Student: A phenylalanine on a strand of LolB, an outer-membrane lipoprotein from Candidatus Kinetoplastibacterium, stands out at this site, ringed by side chains from a nanobody binder.

The target sequence is: MLSRLFYTVSLFALCLLSSSCVHKSLINDRAFERTGSFYIVEKENSKTLRAFQGNFFWNDYDEYYEMGLSNFFGKRELYLKVSSENALLRTADGFYLQSLDVDSLVSQFLGYKIPMNSLRLWLKGYFAFNDVPEKLSKDKFNKTNFFVVSEWEVTLSSYDVFGPRKIILQRKQENSSITIKLIVKN

The starting nanobody is: QVQLQESGGGLVQAGGSLRLSCAASGTSGSFNIMGWYRQAPGKERELVASINYDGITNYADSVKGRFTISRDNAKNTVYLQMNSLKPEDTAVYYCAVLVFRTRGTSLFEAYWGQGTQVTVSS

Structure prediction before any mutation:
């Protein structure tokens, strides 16, 4: 009798302590968190200009979001923090850039724009468009799986309860292309 | 390996002008971003101005309209023209360059100058 009561209380306490499904409450842990791997390939005239891969994290706190890129040995290579009034980009060696908005910052850093604020929403499975995007489609589970926005072809798949776990952004211009792939692992 | 040679610092009266130069040399062919940072005693290092290979600039609010950054890609040299100097501009000014790596385990590599003192007397 006593061992059954202790056992049931222990199981209930362990369930409460491991309440990951409840822990994702929007009140206490407002961070939306994704971790995984990334892959970036930039090509010109069918030749690869830059190709690199590693691990990423993405944390969204509503008032701001942050992301980091690291190599497979755990070295942080890039950190980005974005709020409504400020964007900060920092590298491992103490180099940093700052701008009023992320589009200016990324354009200065890379020489091309990535729709970072849109990607923020797409990672959550939220797709709000000013105009209906070209070639919008959904999979057999009614999940958005492809669209074109501006110059980016966006492919989404492997959804979990929080959003897509595989995101591919591809931009092709004349004789160049950029492919960005995120694979969520958490 | 990249080496940076800064010049142009010194002592100047408030309202005066200085021009900083930073020449980058080494095995790297292109410097994606070049910039100037400053650190006053007891303060953290702050971005003053940056310029990318295509000439896109960014400035700290405290220097807009007074400072102008430019670069000469043929010489791998970045310049900072500092006009209407104020005592609060007094700091060690550091040149920095960022190189994007196409190989190896690092994606980005930054190189820093040793700093040049700028002192603005009131």
């Amino acid at each position: 009798m006593l061992s059954r009561l202790f056992y049931t209380v222990s199981l209930f306490a362990l369930c409460l302590l491991s309440s990951s499904c409840v822990h994702k409450s929007l009140i206490n842990d407002r961070a939306f968190e994704r971790t995984g791997s990334f892959y970036i390939v930039e090509k010109e005239n069918s030749k690869t200009l830059r190709a690199f891969q590693g691990n990423f994290f993405w944390n969204d706190y509503d008032e701001y979001y942050e992301m980091g890129l690291s190599n497979f040995f755990g070295k942080r290579e890039l950190y980005l923090k974005v709020s409504s009034e400020n964007a900060l980009l920092r590298t491992a060696d103490g180099f940093y850039l700052q701008s009023l908005d992320v589009d200016s910052l990324v354009s200065q850093f890379l020489g091309y724009k990535i729709p970072m604020n849109s990607l923020r929403l797409w990672l959550k499975g939220y797709f709000a468009f000013n105009d209906v995007p070209e070639k919008l489609s959904k999979d057999k589970f009614n999940k958005t799986n492809f669209f074109v926005v501006s110059e980016w072809e966006v492919t989404l798949s492997s959804y979990d309860v929080f959003g897509p776990r595989k995101i591919i952004l591809q931009r092709k211009q004349e004789n160049s292309s950029i492919t960005i792939k995120l694979i969520v692992k958490n | 390996q990249v080496q940076l040679q800064e010049s142009g610092g010194g002592l100047v009266q408030a309202g005066g002008s200085l021009r900083l130069s930073c020449a980058a040399s080494g095995t790297s062919g292109s410097f994606n971003i070049m910039g100037w940072y400053r650190q006053a005693p007891g303060k953290e290092r702050e971005l003053v101005a940056s310029i990318n290979y295509d000439g896109i600039t960014n400035y700290a609010d405290s220097v807009k309209g007074r400072f102008t950054i430019s670069r000469d890609n043929a010489k791998n040299t970045v310049y900072l023209q500092m006009n209407s100097l104020k005592p609060e501009d007094t700091a060690v000014y550091y040149c920095a360059v960022l190189v994007f790596r196409t190989r190896g385990t690092s994606l980005f590599e930054a190189y820093w100058g040793q700093g040049t003192q700028v002192t603005v007397s009131s």

How should I read the mutants?

Tutor: The structures, and whether binding rises or falls, are computed predictions that no measurement confirms. Each mutant is compared with the template, the best design so far. Numbering is sequential along each chain, with no antibody scheme, making your phenylalanine target F95.

Student: What does T102S do in the binder's CDR3?

Tutor: It scores level with the template, which stays. Threonine and serine both only graze target L49, R50 and A51, so the missing methyl probably has little to contribute.

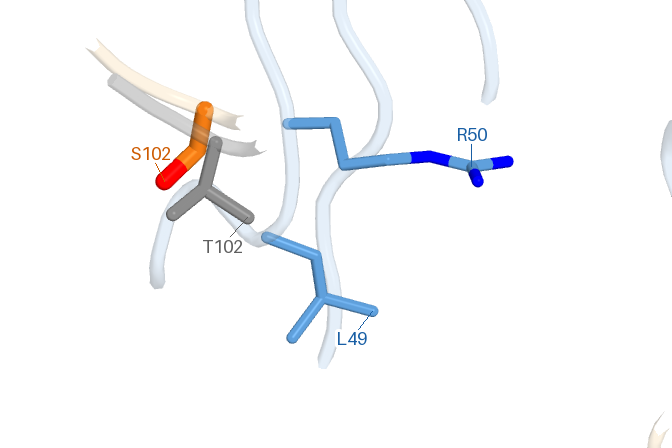
T102S is shown beside target L49 and R50, with the old side chain gray, the new one orange and target residues blue. In every panel, a dashed line is a polar contact in that particular model; a bond that most other predictions lack is treated as absent in the text.

Student: And L98A, in the same loop?

Tutor: Predicted affinity falls. Leucine rests against target T91, F95 and F109, whereas alanine reaches only F95. Binder I33 picks up target Q108, but alanine is probably too small for this hydrophobic space.

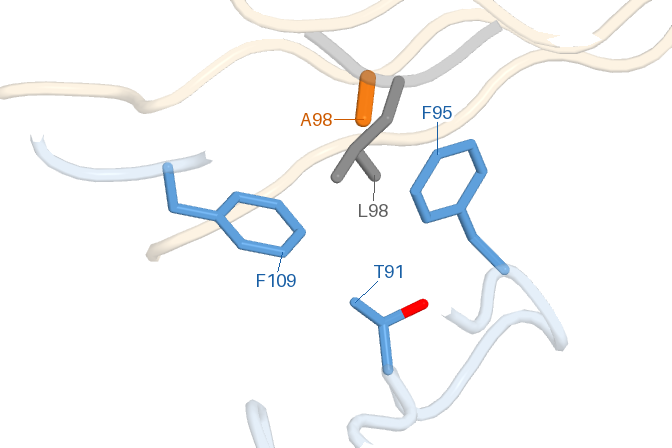
L98A is shown with target T91, F95 and F109.

Student: What about I33D in CDR1?

Tutor: That is a large predicted loss. Isoleucine lies against target F95, L97 and F109, and the mutant has no reliable modelled placement. Burying a charge among those nonpolar side chains is likely costly.

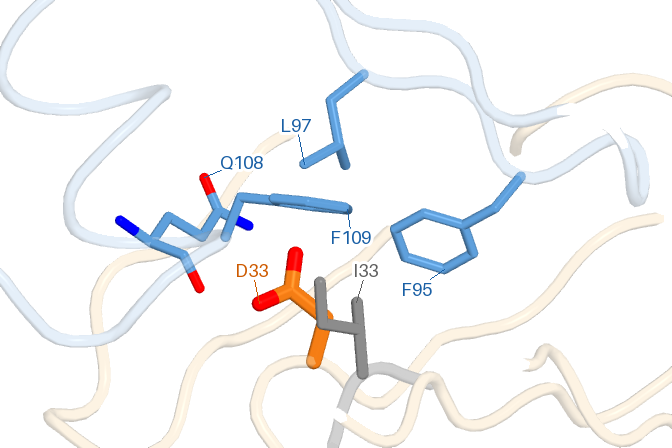
I33D appears with target F95, L97, Q108 and F109.

Student: How does L98I+T102I fare?

Tutor: It scores far below the template. Binder L98 sits against target T91, F95 and F109, while binder T102 is peripheral. The new complex is too uncertain for contacts to explain the loss, and neither mutation can be blamed alone.

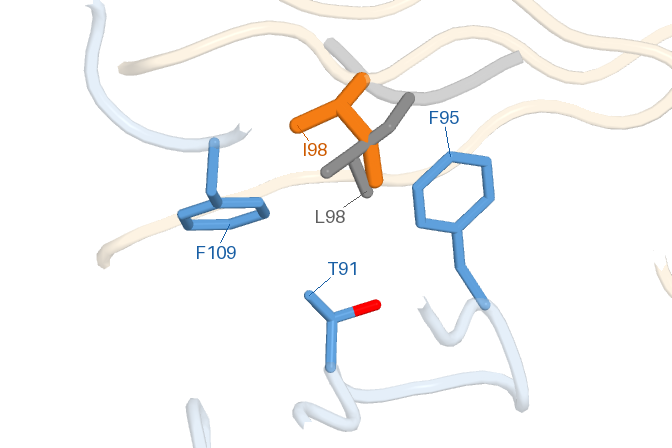
L98I is drawn with target T91, F95 and F109.

Student: Further along CDR3, what comes of L107I+F108Y?

Tutor: The pair is predicted to be severely damaging. Binder L107 touches target F52 and E77, and binder F108 meets target E77, L78, T91 and F109. The mutant cannot be placed with confidence. Altered branching or the added hydroxyl might spoil the fit.

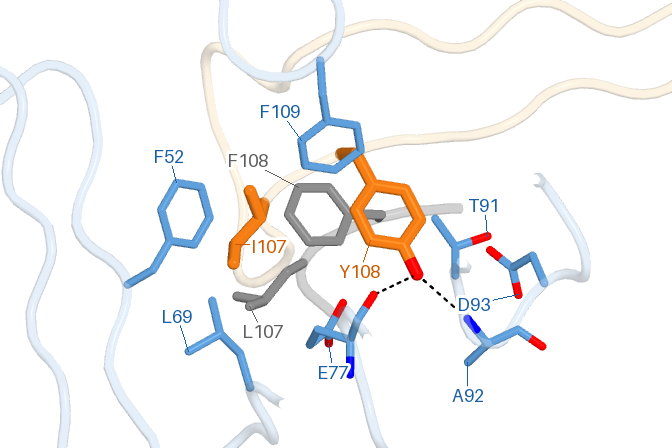
L107I+F108Y is shown with target residues including F52, E77, T91 and F109.

Student: And F100D, also in CDR3?

Tutor: Predicted affinity falls steeply. The ring lies against target R50, F109 and L110, and no dependable pose emerges with aspartate. An acid could in principle pair with the arginine, but probably cannot replace that broad nonpolar surface.

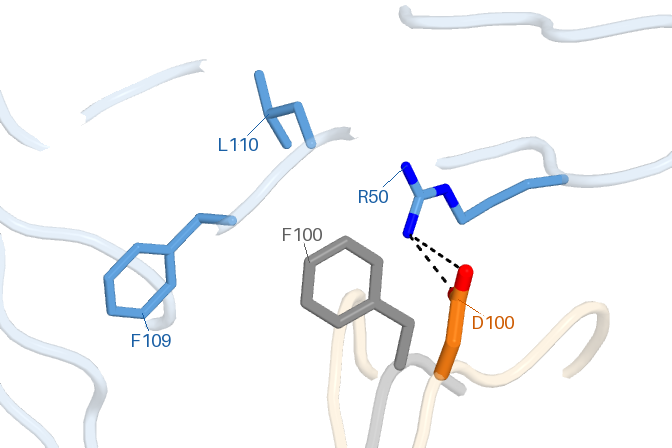
F100D appears beside target R50, F109 and L110.

Student: In CDR2, what does N52Y do?

Tutor: It is predicted to bind far worse. Asparagine nestles against target Q108 and hydrogen-bonds to its backbone. The tyrosine mutant's placement is uncertain, but a bulky ring plausibly cannot reproduce that close polar fit.

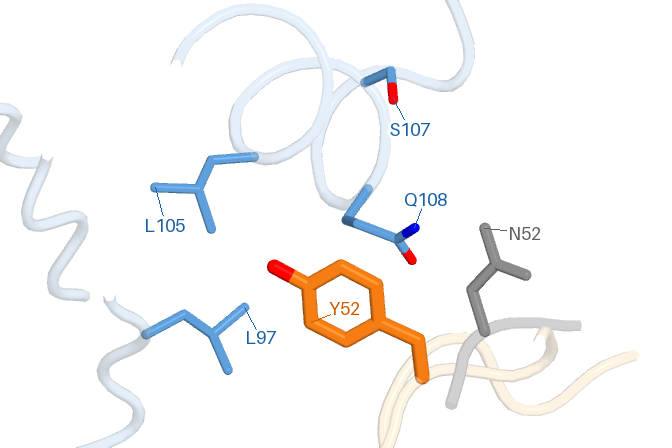
N52Y is shown with target L97, L105, S107 and Q108.

Student: What about F108M+E109L in CDR3?

Tutor: The pair is predicted to be tolerated, leaving the template unchanged. Methionine keeps target T91 and F109 but loses E77 and L78, while binder position 109 only brushes target D93 either way. Binder S50 adds a backbone hydrogen bond to target Q108. A flexible hydrophobic side chain may cover enough of the ring's role.

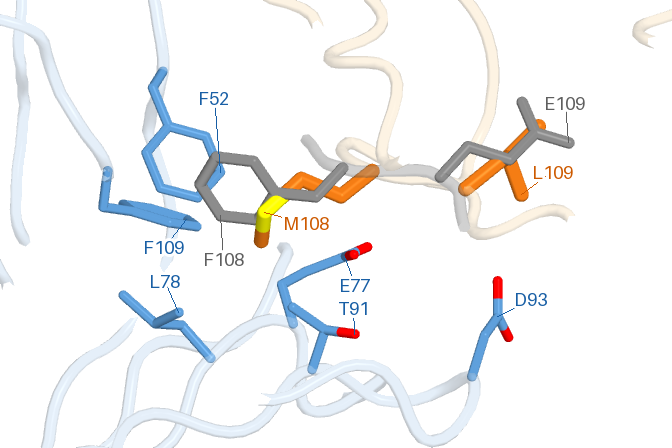
F108M+E109L is drawn with target F52, E77, L78, T91, D93 and F109.

Student: How does F100Q compare?

Tutor: It scores below the template. Glutamine touches and hydrogen-bonds to target R50 but gives up F109 and L110. Binder S50 and N52 also lose their hold on target Q108. The new polar bond seems a poor trade for the ring's packing.

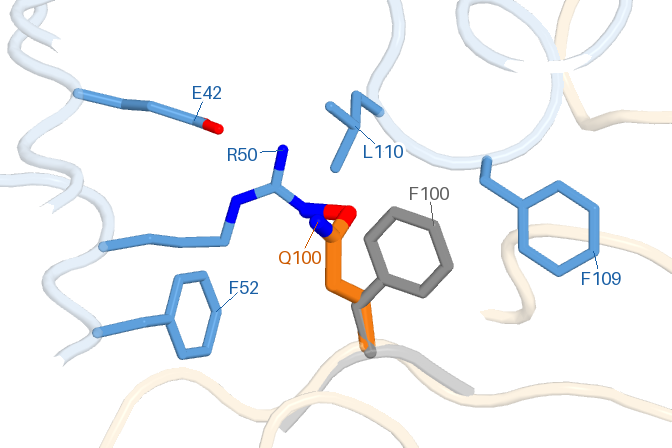
F100Q appears with target E42, R50, F52, F109 and L110.

Student: And N58M in CDR2?

Tutor: This is a predicted gain, and it becomes the template. Asparagine's hydrogen bond to the backbone of target Q98 gives way to methionine lying against target S99 and Q108, and binder S50 adds a backbone bond to that Q108. These additions apparently outweigh both the lost bond and binder W112 releasing target D93 and F95.

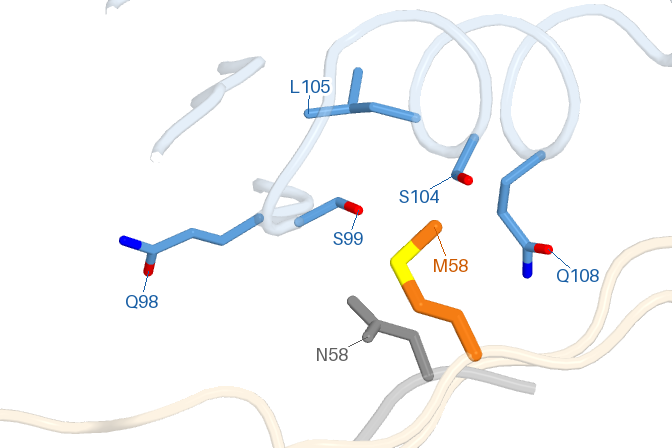
N58M is shown with target Q98, S99, S104, L105 and Q108.

Student: What does Y53R+A110S do, across CDR2 and CDR3?

Tutor: Predicted affinity rises, and both mutations join the template. Serine keeps alanine's backbone bond to target D93 and its contact with F95, and adds a side-chain hydrogen bond to D93. Binder W112 regains target F95, while binder L47 loses its backbone bond to target Y96. Binder Y53 has no steady contact, and its replacement sits near the like-charged target R50. Serine's chemistry looks more favorable, but neither mutation is tested alone.

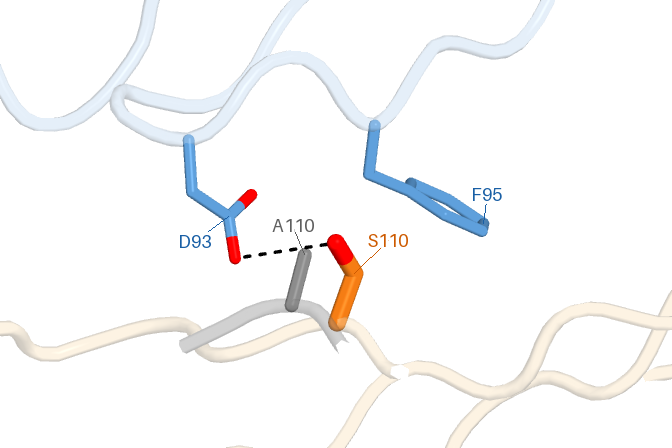
A110S is drawn beside target D93 and F95.

Student: What about S50T in CDR2?

Tutor: Predicted binding hardly moves, so serine stays. Threonine still hydrogen-bonds to target Q108 and reaches target L97, but binder I33 loses L97. The two changes may cancel.

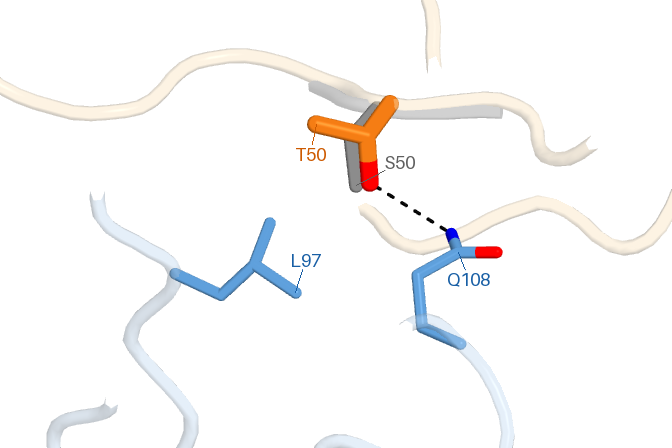
S50T appears with target L97 and Q108.

Student: And N52F?

Tutor: It brings a large predicted loss. Phenylalanine leans on target L97 and Q108, but asparagine's hydrogen bonds to Q108 vanish, along with bonds from binder S50 and I56 to that residue. Taken with N52Y, this suggests that a ring here disrupts CDR2's polar network.

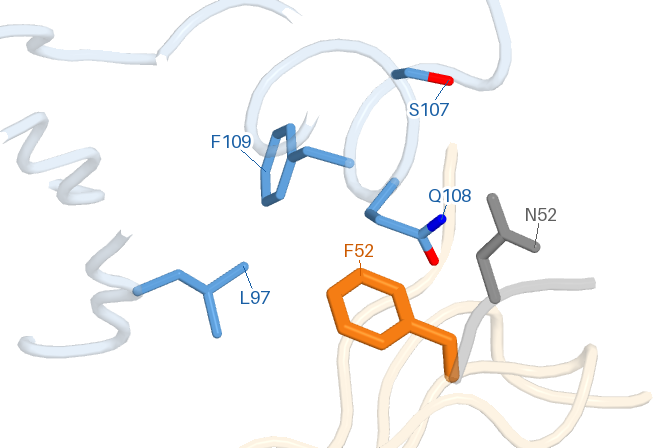
N52F is shown with target L97, S107, Q108 and F109.

Student: How does L107W fare in CDR3?

Tutor: It is predicted to bind better and becomes the template. Tryptophan retains leucine's contacts with target F52 and E77, including the backbone bond to E77, and extends to target F38, Q53, S70 and N71. Binder L98 loses target T91, but the broad indole probably covers surface that leucine leaves open.

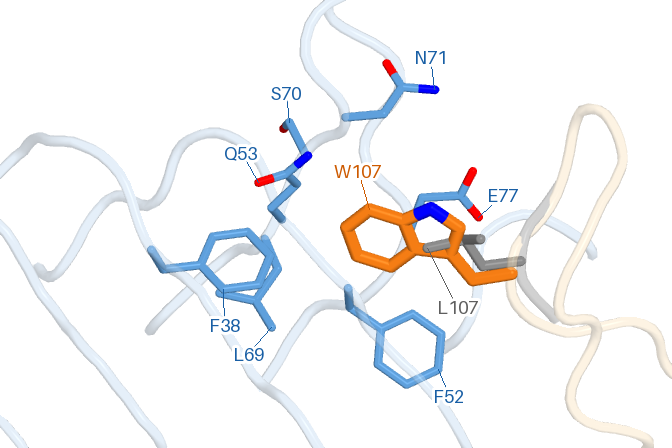
L107W is drawn with target F38, F52, Q53, L69, S70, N71 and E77.

Student: What comes of I33T+S106F, in CDR1 and CDR3?

Tutor: That mutant scores far below the template. Threonine keeps target F95 and bonds to the backbone of target Q108, but loses L97 and F109. Phenylalanine forfeits serine's hydrogen bond to target K75 and scarcely reaches E77. Binder N52 also loses its bond to the target Q108 backbone. Either mutation, or both, could be responsible.

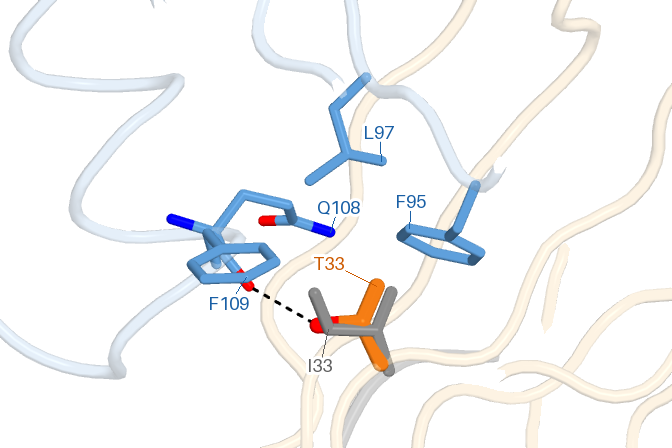
I33T appears with target F95, L97, Q108 and F109.

Student: And L98V?

Tutor: It is predicted to be tolerated, with leucine staying in the template. Valine holds target F95 but loses F109, while binder F100 gains target F52 and binder I33 loses target L97. Alanine also keeps only F95, so contacts alone do not explain the difference; valine's extra bulk may suffice in this template.

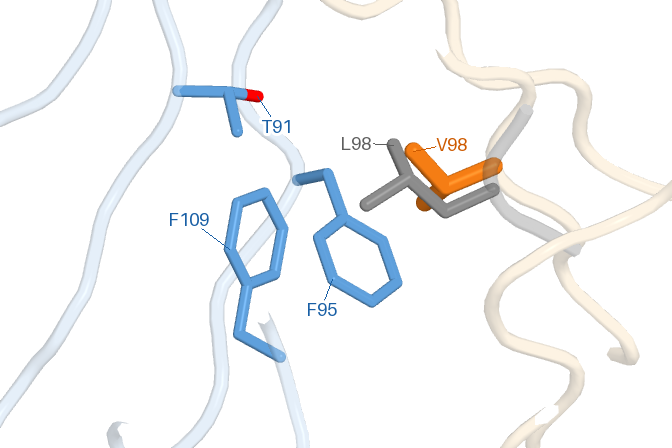
L98V is shown beside target T91, F95 and F109.

Student: What does I56R+M58N do in CDR2?

Tutor: It scores about even and is not carried forward. Arginine keeps isoleucine's backbone bond to target Q108 and adds packing and hydrogen bonds with target S107. Asparagine trades methionine's contacts with target L97, S99 and Q108 for the earlier bond to the Q98 backbone. Arginine may be offsetting the loss of methionine.

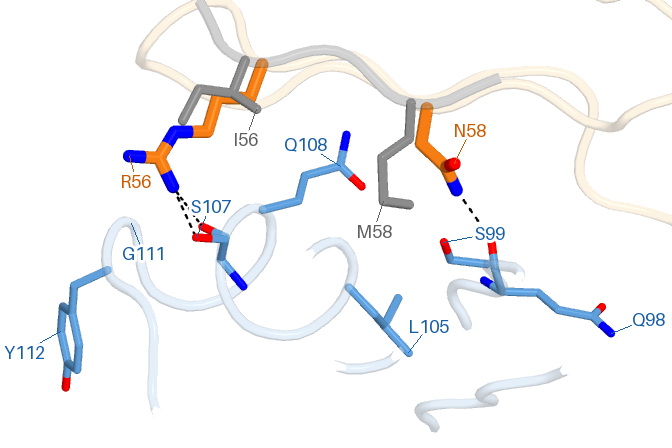
I56R+M58N is drawn with target residues including Q98, S99, S107 and Q108.

Student: Which design is best overall?

Tutor: The one carrying Y53R+N58M+L107W+A110S. It is predicted to bind far better than the start, with a confidently modelled interface.

Its sequence is: QVQLQESGGGLVQAGGSLRLSCAASGTSGSFNIMGWYRQAPGKERELVASINRDGITMYADSVKGRFTISRDNAKNTVYLQMNSLKPEDTAVYYCAVLVFRTRGTSWFESYWGQGTQVTVSS

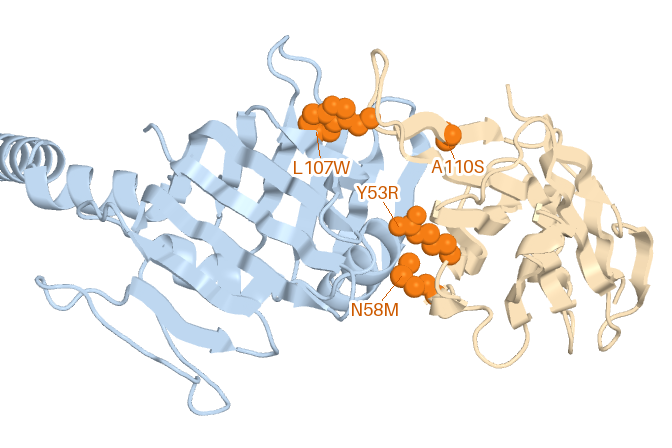
The final complex is shown with the target pale blue, the binder pale orange and side chains that differ from the start as orange spheres.

Student: So what does this target want from a binder?

Tutor: The predictions favor hydrophobic cover over target F95, L97 and F109, supplied by binder I33, L98, F100 and F108. Valine is tolerated at 98, as is methionine at 108 alongside E109L. Around that patch they favor compact polar side chains: binder S50 and N52 bond to target Q108, binder S106 to target K75, and binder S110, whose predicted gain comes together with R53, to target D93. The binder's framework Y37 and R45 hold target Y96, though neither is varied.

Added nonpolar surface is favored at binder 58, as methionine, and at 107, as tryptophan. The predictions argue against aspartate at binder 33 or 100, glutamine at 100, alanine at 98 and aromatic rings at 52. They also disfavor L98I+T102I, L107I+F108Y and I33T+S106F as pairs, so even conservative-looking mutations deserve caution near the hydrophobic patch.